The target is a tetratricopeptide repeat protein from Bacteroidota.

Target sequence: MASFERIEQIKTFLEKTPEDAFLNYALAIEYIALNKDDEAKSIFVKLIEVQPDYFATYYHLAKLYEREANDSKAIATYEAGINVTKRLGEKHALSELSAALEELTF

Starting nanobody, numbered sequentially along its chain: QVQLQESGGGLVQAGGSLRLSCAASAANFDLYPMGWYRQAPGKERAAAAAATGGGFTNAADSVKGRFTISRDNAKNTVYLQMNSLKPEDTAVYYCAARDLERRGERYWGQGTQVTVSS

In silico complex, binder last:
């Protein structure tokens, strides 16, 4: 199935539930697969503003900042995700974010 | 351009403590991830500890629990507190700042020698 079809399906569901965190996250992931980083970044930035506890966002947004060589924003995004995942007790996500931040600091 | 100057190295007995300092000349110091690296004779330079301007720190497994990195962003200074020192900690210790524009690059100090006697 083409990524374009999945995108159109997600957009159709988003017409009914425009702020659904999983659907917006899924749409951004499809844009990453198409190398549409600006579109994905815009969605992830909005997700953090509206639903900061949807912790799946932080890793991917930070990776987008790394791809554009904006390491200062990548670091800040990882730090925010680490704080959220610590508060929520999300040990696997915390470990993943911490390892990625470690690679940027070492 | 970032310039780094280490101080605080010297000779110390095993089990002892030492505190290294690194003064940085950098605009926006708080944006730079800072680190301490060490190079023992005949070995490659290896990471010992790192700290972001936002307060997150990490340390290599070989020094966890013994070495603590800290930083004072107002004074443009980073520290390495080394406790329970062992002869295998003998190395030249380098302060480093991650280059924010060239990925993978660092600014380095000249290093300070730490020698741990048995």
């Amino acid at each position: 199935m083409a990524s374009f079809e999945r995108i159109e399906q997600i957009k159709t569901f988003l017409e009914k539930t425009p702020e659904d965190a999983f659907l917006n996250y899924a749409l951004a992931i499809e844009y990453i697969a198409l190398n549409k980083d600006d579109e994905a970044k815009s969605i992830f930035v909005k997700l953090i503003e509206v639903q900061p506890d949807y912790f799946a966002t932080y890793y991917h947004l930070a990776k987008l900042y790394e791809r554009e060589a904006n390491d200062s924003k990548a670091i800040a995004t990882y730090e925010a995700g680490i704080n959220v995942t610590k508060r929520l007790g999300e040990k696997h996500a915390l470990s993943e974010l911490s390892a990625a931040l470690e690679e940027l600091t070492f | 351009q970032v310039q780094l100057q280490e101080s605080g190295g010297g000779l110390v007995q095993a089990g002892g403590s030492l505190r290294l300092s690194c003064a940085a000349s950098a605009a926006n110091f708080d944006l730079y991830p800072m680190g301490w690296y060490r190079q023992a004779p005949g070995k490659e330079r290896a990471a010992a500890a790192a700290a972001t301007g936002g307060g997150f720190t990490n340390a290599a497994d070989s020094v966890k629990g013994r070495f603590t990195i800290s930083r004072d962003n107002a004074k443009n200074t980073v520290y390495l507190q080394m406790n329970s020192l062992k002869p295998e900690d003998t190395a030249v210790y380098y302060c480093a700042a991650r280059d924010l524009e060239r990925r993978g690059e660092r600014y380095w100090g000249q290093g300070t020698q730490v020698t741990v006697s048995s």

All structures and binding effects described here are computed predictions, not laboratory measurements.

What do P33V and L100I do to the starting nanobody? The predicted effect is positive. Val33 keeps proline's contact with target Thr105 but leaves Ile75, while Ile100 reaches target Ser72 and Ile75, where leucine had no lasting partner. That packing may outweigh losses elsewhere, including binder Arg98's salt bridge to target Asp71. This design becomes the template, the best so far and the basis for further replacements.

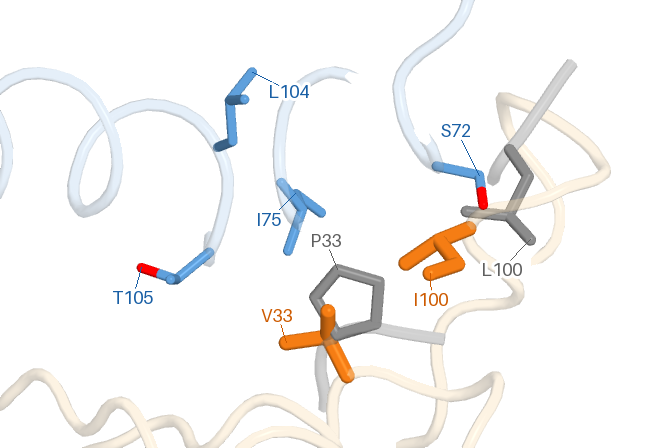
P33V and L100I near target Ser72, Ile75 and Thr105, with old side chains gray, new ones orange and target residues blue. Dashes in these pictures mark polar contacts in a single prediction; the text counts only contacts that most of the models share.

How do F56I and N58F fare in CDR2? The calculation is indifferent, so the template stays. Phe58 covers target Ser98 and Glu102, which position 56 gives up as it gains Glu79. Asn58's hydrogen bond to target Thr105 goes, and the binder's Gly54 backbone makes one to Glu79. The gains and losses seem to cancel.

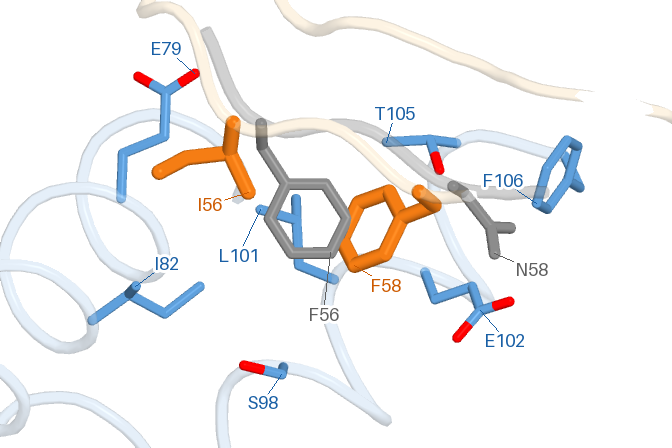
F56I and N58F beside target Glu79, Ile82, Leu101 and Phe106.

What if F56I and N58F come with I100T? This design is strongly favored, and all three replacements enter the template. Since the pair alone is neutral, I100T makes the difference in this setting. Thr100 still touches target Ser72 and Ile75, adding contact with Asp71 and a backbone-to-backbone hydrogen bond with Ser72, and binder Arg98 regains its salt bridge. Threonine may let CDR3 settle more comfortably than isoleucine does.

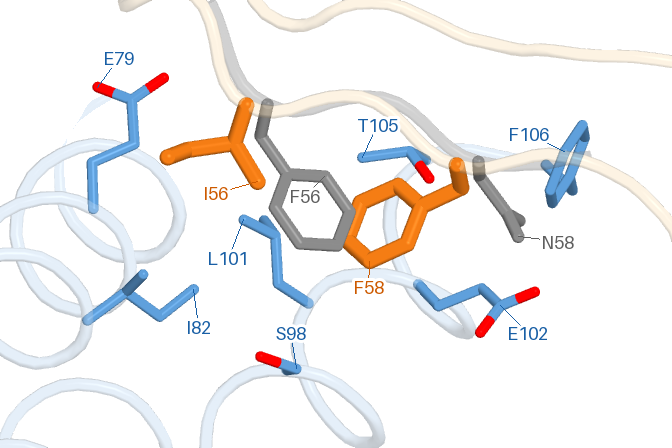
F56I and N58F among target Glu79, Ser98, Leu101 and Phe106.

What happens with F58Q and R103V? The predicted effect is strongly negative, and no reliable binding arrangement emerges. In the template, Phe58 lies against target Leu101 and Phe106, while Arg103 pairs with target Asp71 and bonds to the Glu66 backbone. Losing either the nonpolar ring or the positive charge could be responsible.

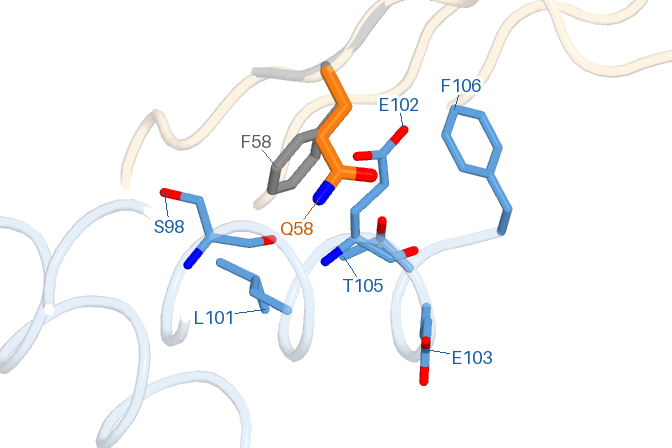
F58Q laid onto the template's pose, near target Leu101, Glu102 and Phe106.

How about G54H with F58Y? The calculation strongly disfavors the pair. His54 hydrogen-bonds to target Glu79, as glycine did, and also rests against it. Tyr58 keeps the ring's contacts and adds hydrogen bonding to target Ser98. These apparent gains do not explain the result.

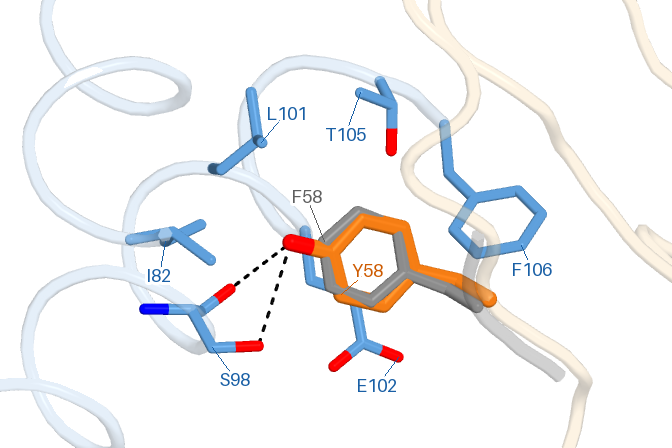
F58Y beside target Ser98, Leu101 and Phe106.

What follows from R98Q and R106G in CDR3? The design is strongly disfavored and cannot be placed on the target with confidence. The template's arginines bond to the backbone of target Leu104 and Phe106, and Arg98 also pairs with Asp71. Their reach and charge plausibly help hold the end of the target chain.

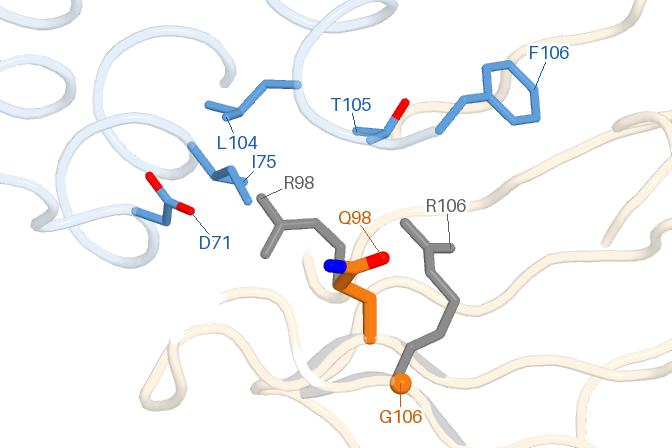
R98Q and R106G overlaid on the template's pose, with target Asp71, Leu104 and Phe106.

Where do G54D, I56H and A59V lead? To a large negative predicted effect, with no dependable pose. Asp54 would put a negative charge near target Glu79, and His56 a polar ring where isoleucine meets target Ile82 and Leu101. Either might hurt, whereas binder Ala59 has no stable contact to lose.

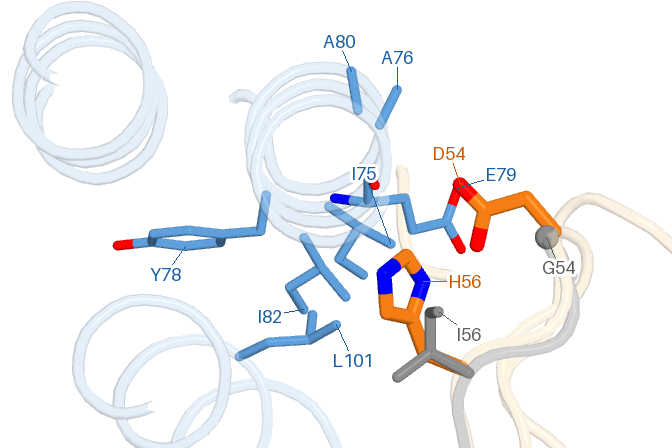
I56H and G54D laid onto the template's pose, near target Glu79, Ile82 and Leu101.

What do two leucines, F58L and T100L, bring? The predicted effect is neutral, and neither is kept. Leu58 loses target Ser98 but holds Leu101, Glu102 and Phe106, suggesting that a ring is not essential. Leu100 still touches target Ser72 and Ile75 without the backbone hydrogen bond. A new bond from binder Arg106 to the target's Thr105 backbone may compensate.

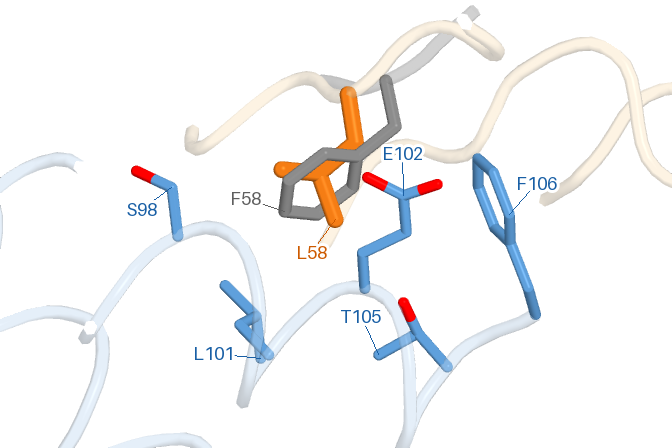
F58L facing target Leu101, Glu102 and Phe106.

How does the template respond to D30R and R98K? The calculation favors this design, which becomes the new template. Position 30 has no steady target contact before or after. Lys98 keeps the bond to the target's Leu104 backbone but drops the Asp71 salt bridge. The contacts do not explain the gain, though a more positive net charge may suit this acidic target.

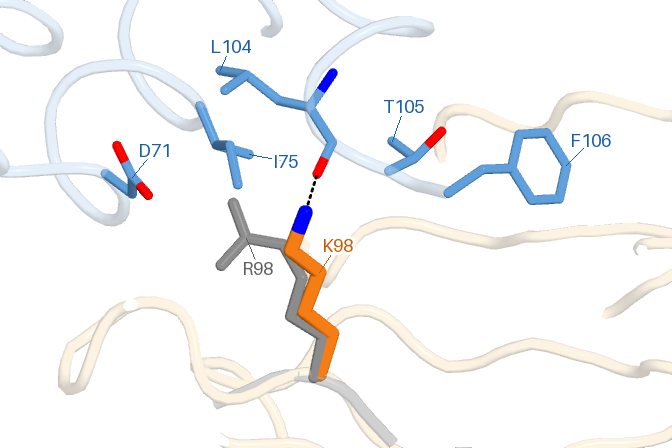
R98K near target Asp71 and Leu104.

What comes of I56T, T100L and R103Y? Together they are strongly disfavored. Thr56 hydrogen-bonds to target Glu79 but lets go of Ile82, and Leu100 loses the backbone bond to target Ser72. Tyr103 gives up arginine's hold on target Glu66, Ala69 and Asp71. Since Leu100 is tolerated alongside F58L, the other replacements seem likelier causes.

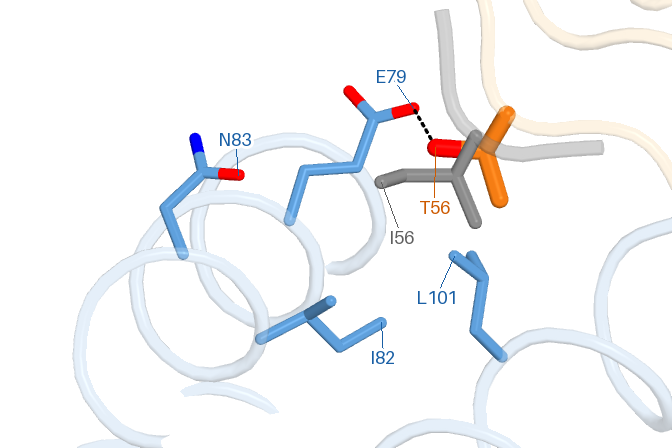
I56T beside target Glu79, Ile82 and Leu101.

And G54T with T100I? The predicted effect is strongly negative. Hydrogen bonds to target Glu79 and Ser72 persist, and binder Thr52 loses its contact with target Ile75, so the contacts explain little. Position 54 may need the backbone freedom of glycine, although isoleucine also trails threonine at position 100 in the earlier comparison.

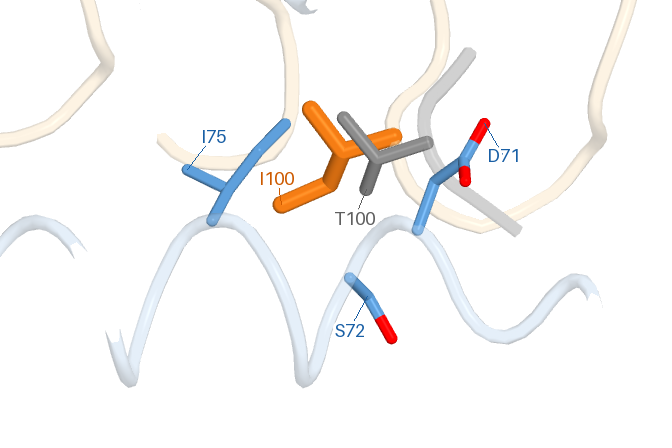
T100I next to target Asp71, Ser72 and Ile75.

What is the effect of T52V and G53A? The calculation disfavors them. Val52 still lies against target Ile75 and Leu101 but lacks the hydroxyl to hydrogen-bond with Glu79, a plausible cost. Ala53, like the glycine before it, only grazes target Glu79.

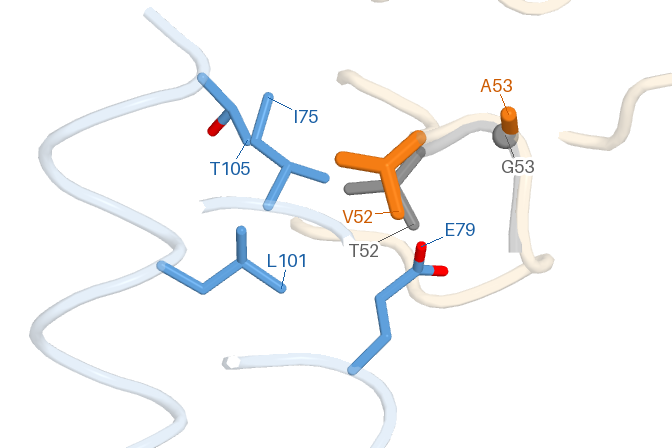
T52V and G53A near target Ile75, Glu79 and Leu101.

How do G54T, I56V and E101N turn out? Their predicted effect is large and negative. The shorter Val56 keeps target Leu101 but no longer reaches Glu79 or Ile82. Thr54 bonds to target Glu79 and Asn101 gains a bond to target Ser72, apparently too little to offset the lost packing or the lost glycine.

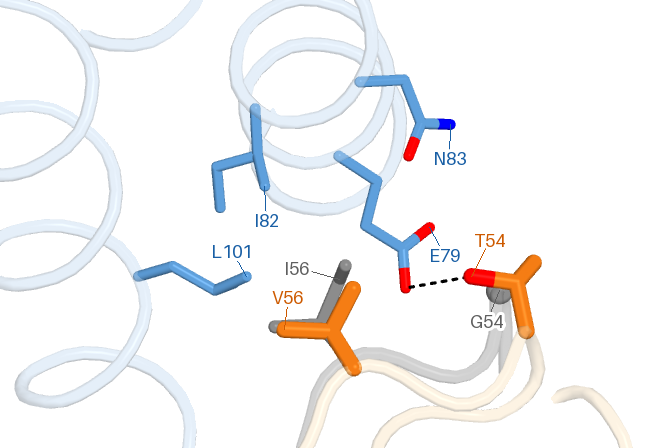
I56V and G54T beside target Glu79, Ile82 and Leu101.

What about A50S, G54H and T100S? The calculation comes out strongly against this design. Ser50 adds a hydrogen bond to target Thr105, and His54 bonds to target Glu79. Ser100 retains the backbone bond to target Ser72 but, lacking threonine's methyl group, loses Ile75. That gap may matter, as may replacing Gly54.

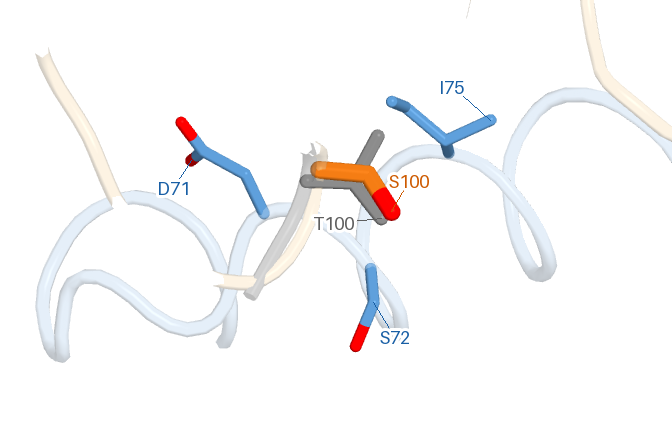
T100S with target Asp71, Ser72 and Ile75.

What do L31S, T52K and F58E change? The predicted effect is strongly negative, leaving no trustworthy pose. Binder Leu31 only brushes target Ser72, but Thr52 and Phe58 cover target Ile75, Leu101 and Phe106 between them. Burying charges on that nonpolar surface is probably costly.

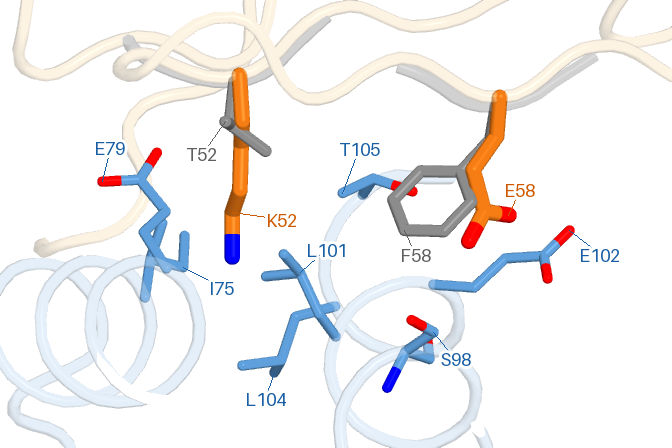
T52K and F58E overlaid on the template's pose, near target Ile75, Leu101 and Phe106.

How does A50S fare with F58V? The pair is disfavored by the calculation. Ser50 again bonds to target Thr105, but Val58 retains only target Glu102 and Phe106, losing Ser98, Leu101 and Thr105. Valine seems too short to span this patch.

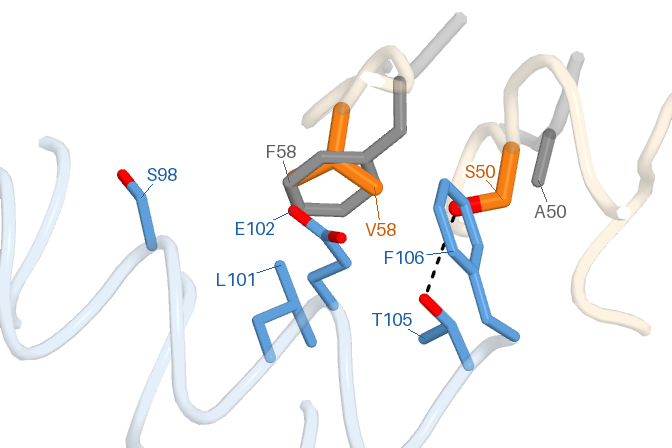
F58V and A50S near target Leu101, Thr105 and Phe106.

The best design overall carries D30R, P33V, F56I, N58F, R98K and L100T. The calculation strongly favors it over the start and models its interface with confidence.

Final sequence: QVQLQESGGGLVQAGGSLRLSCAASAANFRLYVMGWYRQAPGKERAAAAAATGGGITFAADSVKGRFTISRDNAKNTVYLQMNSLKPEDTAVYYCAAKDTERRGERYWGQGTQVTVSS

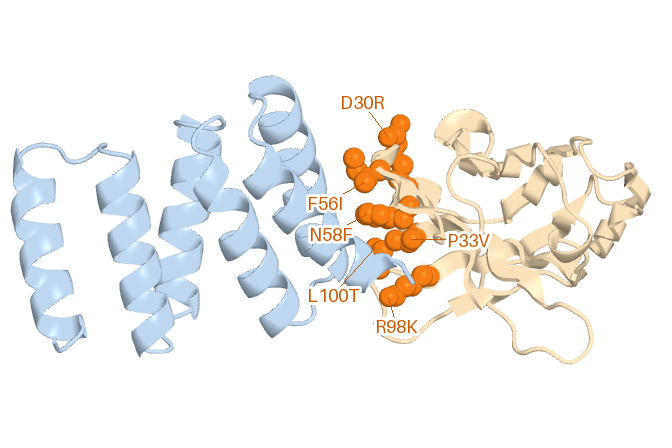
The whole final complex, with the target pale blue, the binder pale orange and side chains that differ from the start as orange spheres.

Against this target, the predictions favor nonpolar cover from CDR2: isoleucine at binder position 56 for target Ile82 and Leu101, and a large hydrophobic residue at 58 for target Leu101 and Phe106, with phenylalanine retained and leucine apparently tolerated. Binder Val33, Ala47 and Ala50 add small side chains against target Thr105 and Phe106, while Thr52 and the Gly54 backbone hydrogen-bond to target Glu79.

In CDR3, they favor threonine at 100 against target Ser72 and Ile75, along with long, positive side chains: Lys98 and Arg106 for the backbone at the target's end, and Arg103 for target Glu66 and Asp71. They disfavor designs that replace Gly54, put short or polar residues at 56 or 58, or remove those CDR3 charges, although each of these changes is tested only alongside others. Extra hydrogen bonds are no guarantee of better predicted binding.